Side-chain changes in a minibinder for an acyl carrier protein

The target is the methoxymalonate biosynthesis acyl carrier protein from Actinomycetes.

Target sequence: MTDTVNGIGVSGPIAEFLRTRLGQDVPPDKDLFADGLVSSMFAMELVVHLESTFDIAITGSDLKMRNFRTIESMTALVIRLREEPGHD

Starting binder sequence: SLNFYIFPFLLLVLKNVFGVPPDEESVKKFLREVKKNNGRFVEKDGWVYILDPNGKEVFKGKKPESPEQAEIVRKMAPKINAQLDEAIEELEKQ

Here is the predicted structure of the unmutated complex.
């Protein structure tokens, strides 16, 4: 079970979290903040969910809306943070 | 000015938790009040606040919908406070 499917192993759980919470399938490039789909409390839930699910720390400059705007951007953020030494 | 470097995540929190309109003057007014009172973003007794060091209400925000949301807010509070500090520092440069 190597990480040759890093994007799928990350985007799938994120998509499922969003589907469960929003009651609909969310396309990978759908902007979650553009039409009021996501509240600030839900945005906080996203940060905590990513940290707990993928065992990463999201701090400082990584707390930018562009990192949480879509499933694709969150996936890229998670992959980047998992690859950084000493992140935890 | 407080345009892009005021941290768009912070702007979302200010708008949706404290009802602060996202325009520059409203955000600056909020930040100045937070600075004036040494305010901290906290969850207390099932509510979200900006409280001064004595625990006095500076701003009152939304109530988390569940104990799980309250825990999420508590975990996020250090991150939000760091962004408040940075945004206030940027305001001070002007």
């Amino acid at each position: 079970m190597t990480d040759t499917v890093n994007g799928i192993g990350v985007s799938g759980p994120i998509a499922e979290f969003l589907r469960t919470r929003l009651g609909q399938d969310v396309p990978p490039d759908k902007d979650l903040f553009a039409d009021g789909l996501v509240s600030s409390m839900f945005a906080m839930e996203l940060v905590v969910h990513l940290e707990s699910t993928f065992d990463i720390a999201i701090t400082g400059s990584d707390l930018k809306m562009r990192n949480f705007r879509t499933i694709e951007s969150m996936t890229a953020l998670v992959i980047r943070l998992r690859e950084e030494p000493g992140h935890d | 000015s407080l345009n892009f470097y005021i941290f768009p995540f912070l702007l979302l929190v200010l708008k949706n938790v404290f009802g602060v309109p996202p325009d520059e003057e409203s955000v600056k007014k909020f930040l100045r009040e937070v600075k004036k009172n040494n305010g901290r973003f906290v969850e207390k007794d099932g509510w979200v606040y900006i409280l001064d060091p004595n625990g006095k209400e500076v701003f009152k925000g939304k109530k988390p919908e569940s104990p799980e949301q309250a825990e999420i807010v508590r975990k996020m509070a250090p991150k939000i406070n760091a962004q408040l500090d940075e945004a206030i520092e940027e305001l001070e440069k002007q």

Every structure here is computed, and every effect comes from comparing predictions rather than measurements.

1. The first variant carries the binder mutation I72G, and its predicted effect is neutral. In the binder's third helix, I72 rests against target M44, E45 and V48, which glycine only grazes. Elsewhere, binder V13 loses target M44, but binder F41 picks it up, and binder V17 and V48 reach target M41. These new contacts may compensate for the missing side chain. The starting design remains the best design so far.

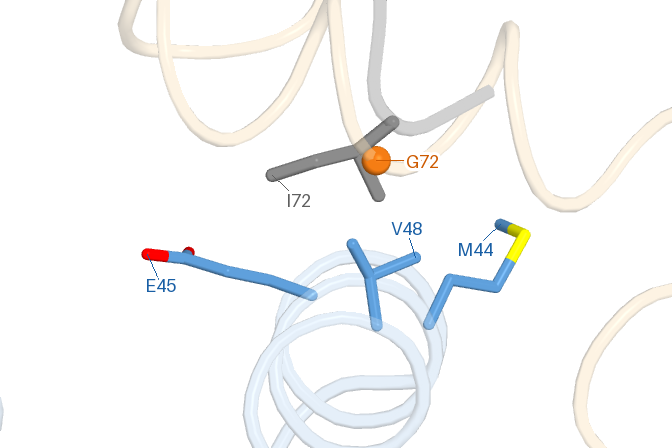
I72G beside target M44, E45 and V48, with the old side chain in gray, the new one in orange and target residues in blue. Only one of the repeated predictions is pictured each time, with dashes for its possible hydrogen bonds; the text follows the consensus of the predictions, so the two can differ.

2. Making F9M and K75S together has a negative predicted effect. F9, in the binder's first helix, sits among target A43, M44, V47 and L63, while K75, in the third helix, leans on target V48. The variant cannot be placed reliably on the target, so its new contacts are unknown. Losing an aromatic ring and a long side chain could reduce nonpolar packing, but neither mutation can be blamed alone. Both are dropped.

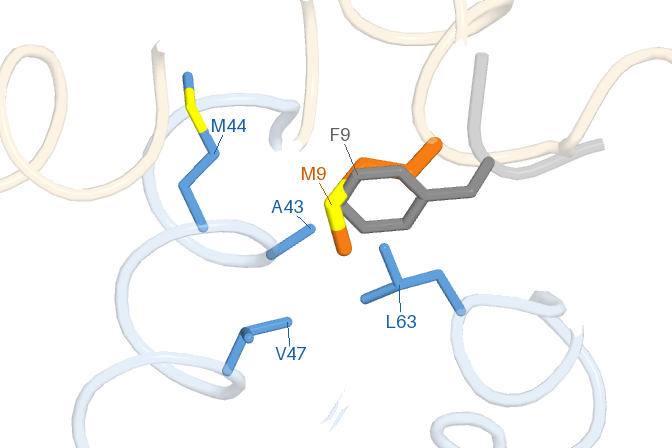
F9M with target A43, M44, V47 and L63.

3. For F9L alone, the predicted effect is neutral. Leucine only brushes target A43 and L63 in the patch that phenylalanine covered. Binder V13 also loses target M44, and binder Q83 loses its hydrogen bond to the backbone of target L63. A smaller hydrophobic residue seems tolerable at this stage, although the contacts do not explain why these losses cost so little. F9 stays.

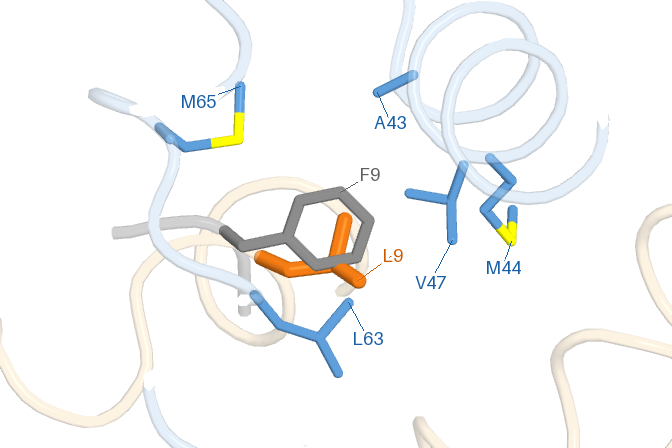
F9L with target A43, M44, V47, L63 and M65.

4. Q83L, in the binder's third helix, leaves the prediction about where it was. Glutamine hydrogen-bonds to the backbone of target L63. The leucine side chain cannot make that bond and instead lies against the same residue. One kind of contact plausibly substitutes for the other, and the mutation is not carried forward.

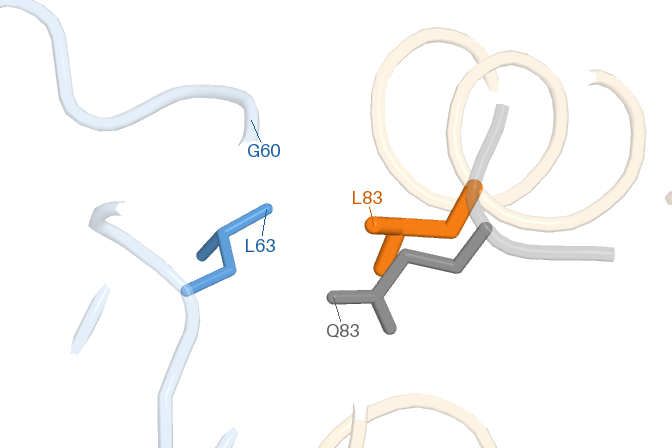
Q83L near target G60 and L63.

5. Next comes L12S, in the binder's first helix, with a neutral predicted effect. Leucine contacts target F33 and S40, whereas the small, polar serine touches target M65. Nearby, binder P8 loses target M65, and binder F9 loses target A43 and V47. The helix has less nonpolar contact with no clear penalty, which the contacts alone cannot account for. L12 is retained.

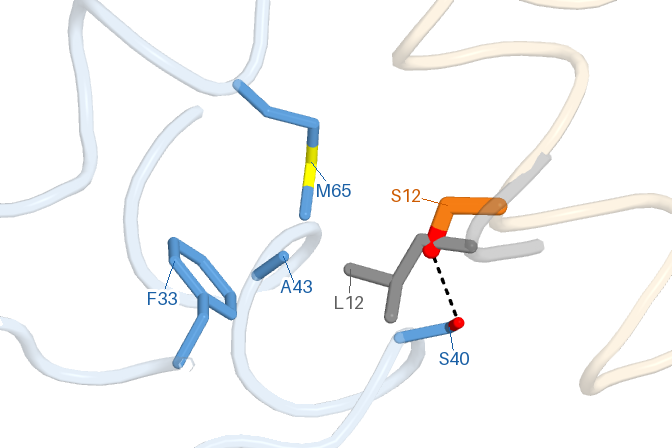
L12S with target F33, S40, A43 and M65.

6. This variant pairs V17N with Q69M, and the predicted effect is neutral. In the binder's first helix, V17 only skims target S40 and M44, while asparagine forms a hydrogen bond to that serine. In the third helix the exchange runs the other way: Q69 hydrogen-bonds to target E45, and methionine instead settles against target M41 and E45. Binder I72 also loses target V48. Gains and losses may cancel, and neither mutation is kept.

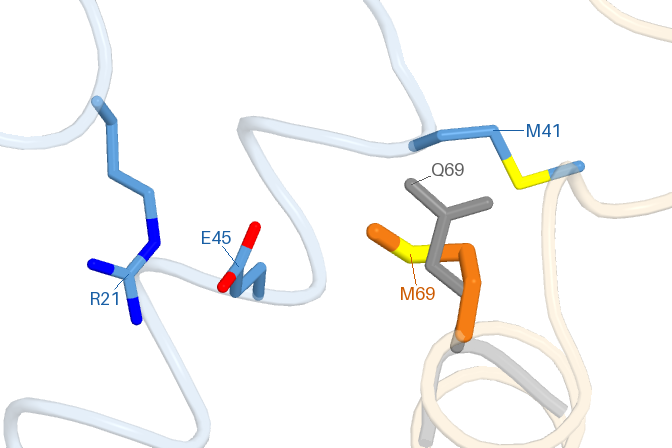
Q69M with target R21, M41 and E45.

7. With Q69Y and I72L, the predicted effect is negative. The original residues lie about a turn apart on the binder's third helix, with Q69 bonded to target E45 and I72 against target M44, E45 and V48. No dependable arrangement of the complex emerges for the variant. A bulky ring beside a differently branched neighbor might fit poorly, but that is conjecture, and the two contributions cannot be separated. The starting design stands.

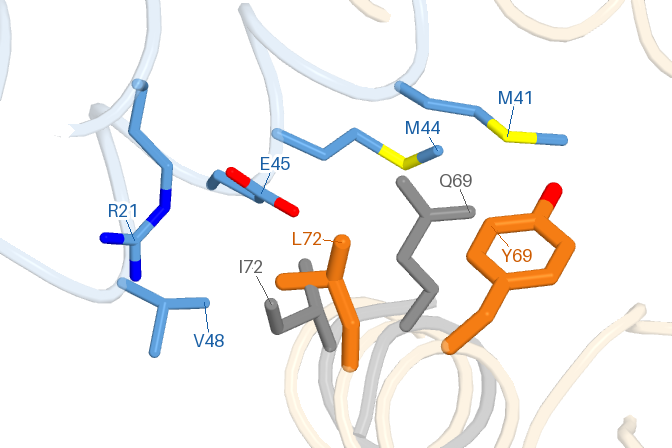
I72L and Q69Y with target R21, M41, M44, E45 and V48.

8. N16D, in the binder's first helix, has a positive predicted effect. Asparagine simply rests against target S40. Aspartate keeps that contact and adds hydrogen bonds to both the serine's side chain and its backbone. The two residues are nearly the same size, but both oxygens of a carboxylate accept hydrogen bonds, which probably suits a site offering a hydroxyl and a backbone NH. This variant becomes the best design so far.

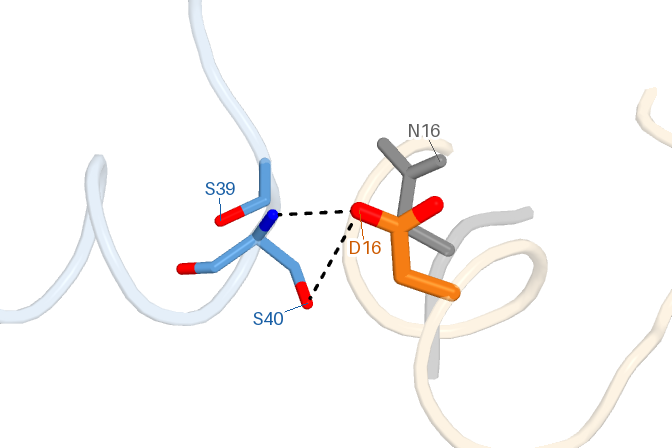
N16D beside target S39 and S40.

9. Adding V17Q and I72Y to the design carrying D16 gives a neutral predicted effect. Glutamine hydrogen-bonds to target S40, which binder V17 hardly reached. Tyrosine keeps the isoleucine's contacts with target E45 and V48 but gives up target M44. As in variant 6, a new hydrogen bond from binder position 17 brings no net gain, though a second mutation could mask one in either case. Neither is adopted.

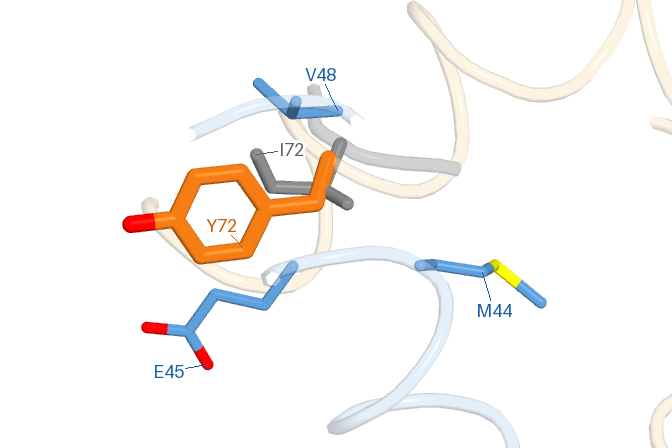
I72Y with target M44, E45 and V48.

10. The predicted effect of P64L, in a binder loop, is positive. Proline has no consistent contact with the target, and leucine only just reaches target M41. So faint a contact hardly explains the result. Proline restricts the backbone, so replacing it may let the loop settle more favorably, with a nonpolar side chain near the methionine. L64 joins D16 in the best design so far.

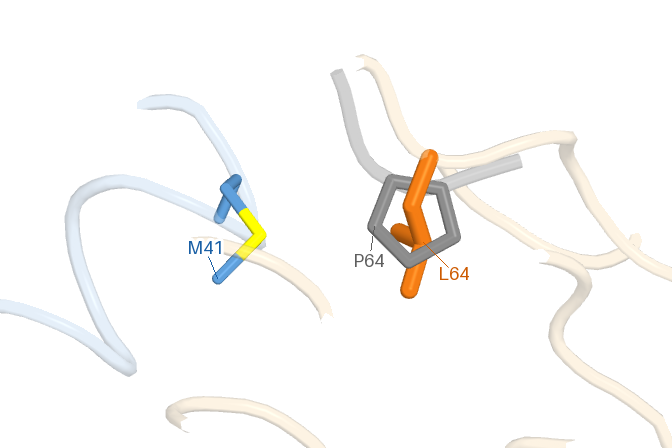
P64L near target M41.

11. F41M, in the binder's first strand, comes out neutral in the prediction. Phenylalanine lightly touches target M44, and methionine makes no lasting target contact. Binder V13 and I80 also lose their contacts with target M44, suggesting that some of the packing around this methionine is dispensable. The binder keeps F41.

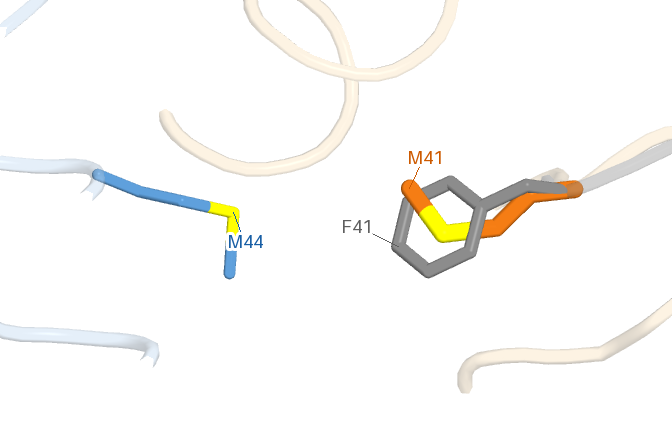
Binder mutation F41M near target M44.

12. On its own, Q69L produces a negative predicted effect. In the best design so far, binder Q69 lies against target M41, whereas leucine lies against target E45. Binder I72 loses target M41 as binder L64 gains fuller contact with it. A branched hydrocarbon may be a poor neighbor for a charged carboxylate. Polarity is unlikely to be the whole story, however, since flexible methionine was tolerated here in variant 6. Q69 is retained.

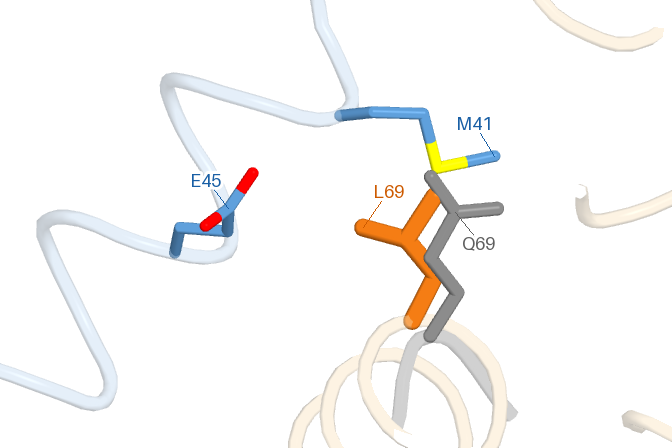
Q69L with target M41 and E45.

13. D16N restores the binder's original asparagine, and the predicted effect is negative. The side chain still touches target S40, but the hydrogen bond to that residue's backbone disappears. This mirrors variant 8, now with binder L64 present, and strengthens the inference that the carboxylate's hydrogen bonding matters more than simply filling the space. D16 stays.

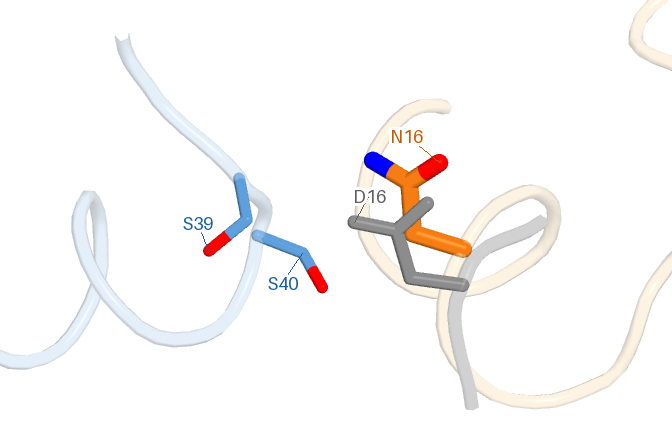
D16N beside target S39 and S40.

14. For K75G, the predicted effect is negative. Binder K75 lies against target V48, and glycine has no stable contact with the target. Although lysine ends in a charge, its long hydrocarbon stem can cover a nonpolar residue such as valine. Glycine removes that stem and also tends to destabilize helices, so either change could contribute. The mutation is discarded.

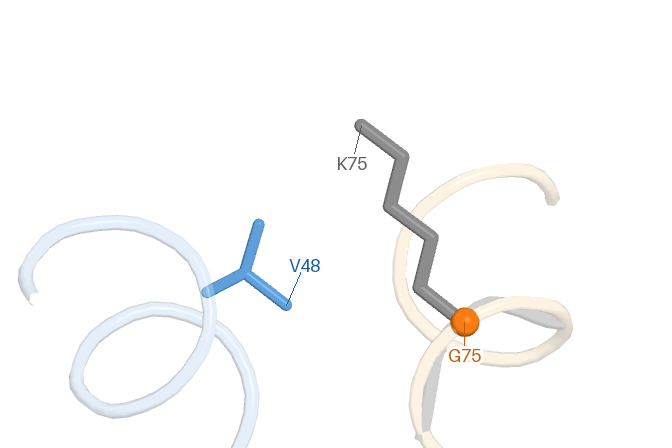
K75G near target V48.

15. Combining D16Y with Q69I has a strongly negative predicted effect. Beforehand, binder D16 hydrogen-bonds to the backbone of target S40, and binder Q69 touches target M41. The variant's placement is too uncertain to assign new contacts. Tyrosine puts a large ring where a compact carboxylate sat, and isoleucine adds branching close to the helix backbone. Both positions were sensitive to single mutations, so both may contribute here. Neither change is kept.

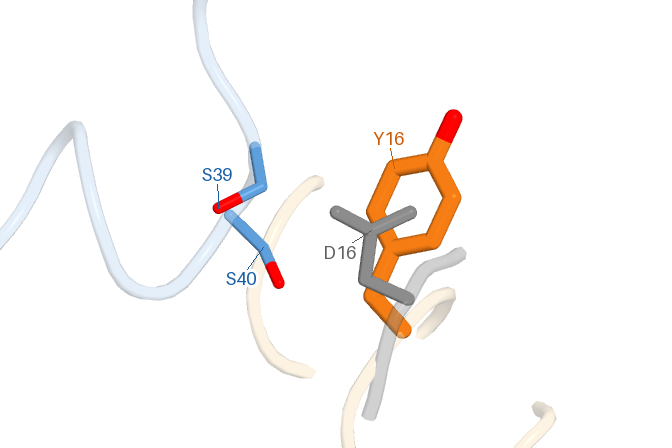
D16Y beside target S39 and S40.

16. When F7D and Q83E are made together, the predicted effect is strongly positive. F7, in a binder loop, has no persistent target contact, while aspartate lies against target K64 and hydrogen-bonds to the backbone of target M65. In the third helix, E83 keeps the glutamine's contact with target L63 and adds a salt bridge to target K64. Binder F9 and L12 also gain target M65, and the latter gains target F33. Two acidic groups near one lysine plausibly secure this target loop, though their separate shares are unknown. Both enter the best design so far.

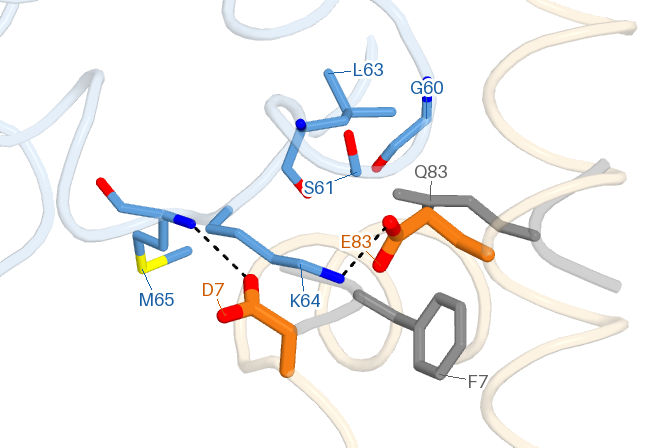
Q83E and F7D with target G60, S61, L63, K64 and M65.

17. D7E and I72Y together yield a large negative predicted effect. The longer glutamate forms a salt bridge with target K64 but loses the aspartate's bond to the backbone of target M65. Tyrosine keeps target E45 and trades target M41 and M44 for V48. Binder F9 loses target V47, M65 and F68, while binder K62 and L64 gain target M41 and binder K79 gains target L63. Since I72Y was tolerated in variant 9, suspicion falls on the extra length at binder position 7, but the backgrounds differ and D7E is not isolated. Both are dropped.

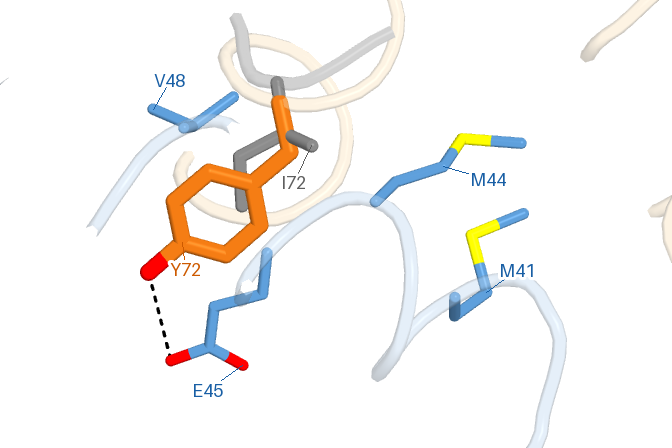
I72Y with target M41, M44, E45 and V48.

18. The predicted effect of D16Q with K79F is strongly negative. Glutamine preserves the hydrogen bonds to target S40 and also touches target S39. In the binder's third helix, K79 contacts target V47, forms a salt bridge with target E51 and bonds to the backbone of target I58; phenylalanine only rests on target L63. Binder K75 takes over the salt bridge, and binder I72 gains target V48. However, binder D7 loses target K64 and M65, and binder F9 exchanges target V47 for M44. Losing the lysine's polar contacts is a plausible cause, though D16Q may share responsibility. Neither is kept.

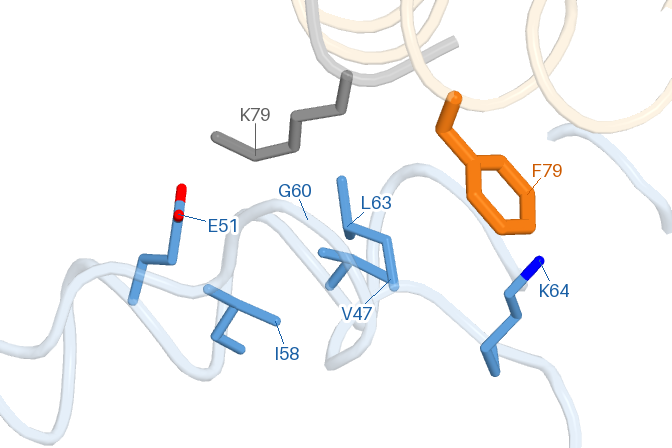
K79F with target V47, E51, I58, G60, L63 and K64.

The best design overall is variant 16, which carries F7D, N16D, P64L and Q83E. It ranks far above the start, and its interface is predicted with confidence.

Final binder sequence: SLNFYIDPFLLLVLKDVFGVPPDEESVKKFLREVKKNNGRFVEKDGWVYILDPNGKEVFKGKKLESPEQAEIVRKMAPKINAELDEAIEELEKQ

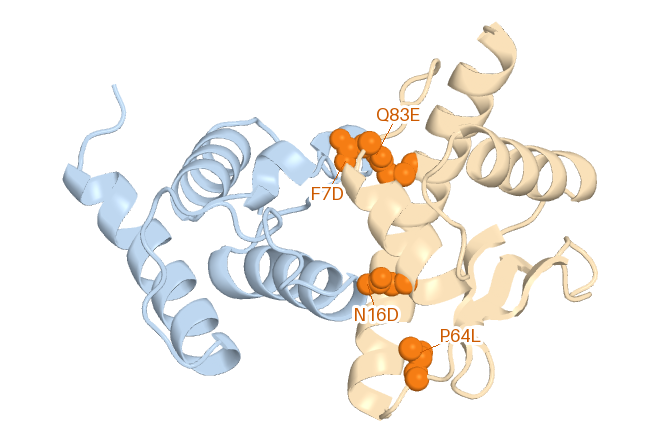
The final complex, with the target in pale blue, the binder in pale orange and side chains that differ from the start as orange spheres.

Against this target, the predictions favor a nonpolar center bordered by well-placed charges. Binder F9 and M76 supply large hydrophobic side chains over target V47 and L63, while binder P8 and L12 cover target M65. Binder V13, I72, V73 and I80 gather around target M41 and M44. This packing has some give, since single mutations to smaller residues at binder positions 9, 12 and 72 are neutral in the starting design.

Around that center, the predictions favor aspartate at binder position 16 for target S40, and the pairing of aspartate at 7 with glutamate at 83 for target K64 and the neighboring backbone. They also favor keeping lysine at binder position 75 against target V48 and, less certainly, at 79 for target E51 and I58. Near target M41, leucine is preferred to proline at binder position 64, and glutamine to leucine at 69.

In the binder, the clearest things to avoid are asparagine at 16, leucine at 69 and glycine at 75. Paired mutations also argue for caution with a longer acid at 7, larger residues at 16, tyrosine or isoleucine at 69, and an aromatic ring in place of K79.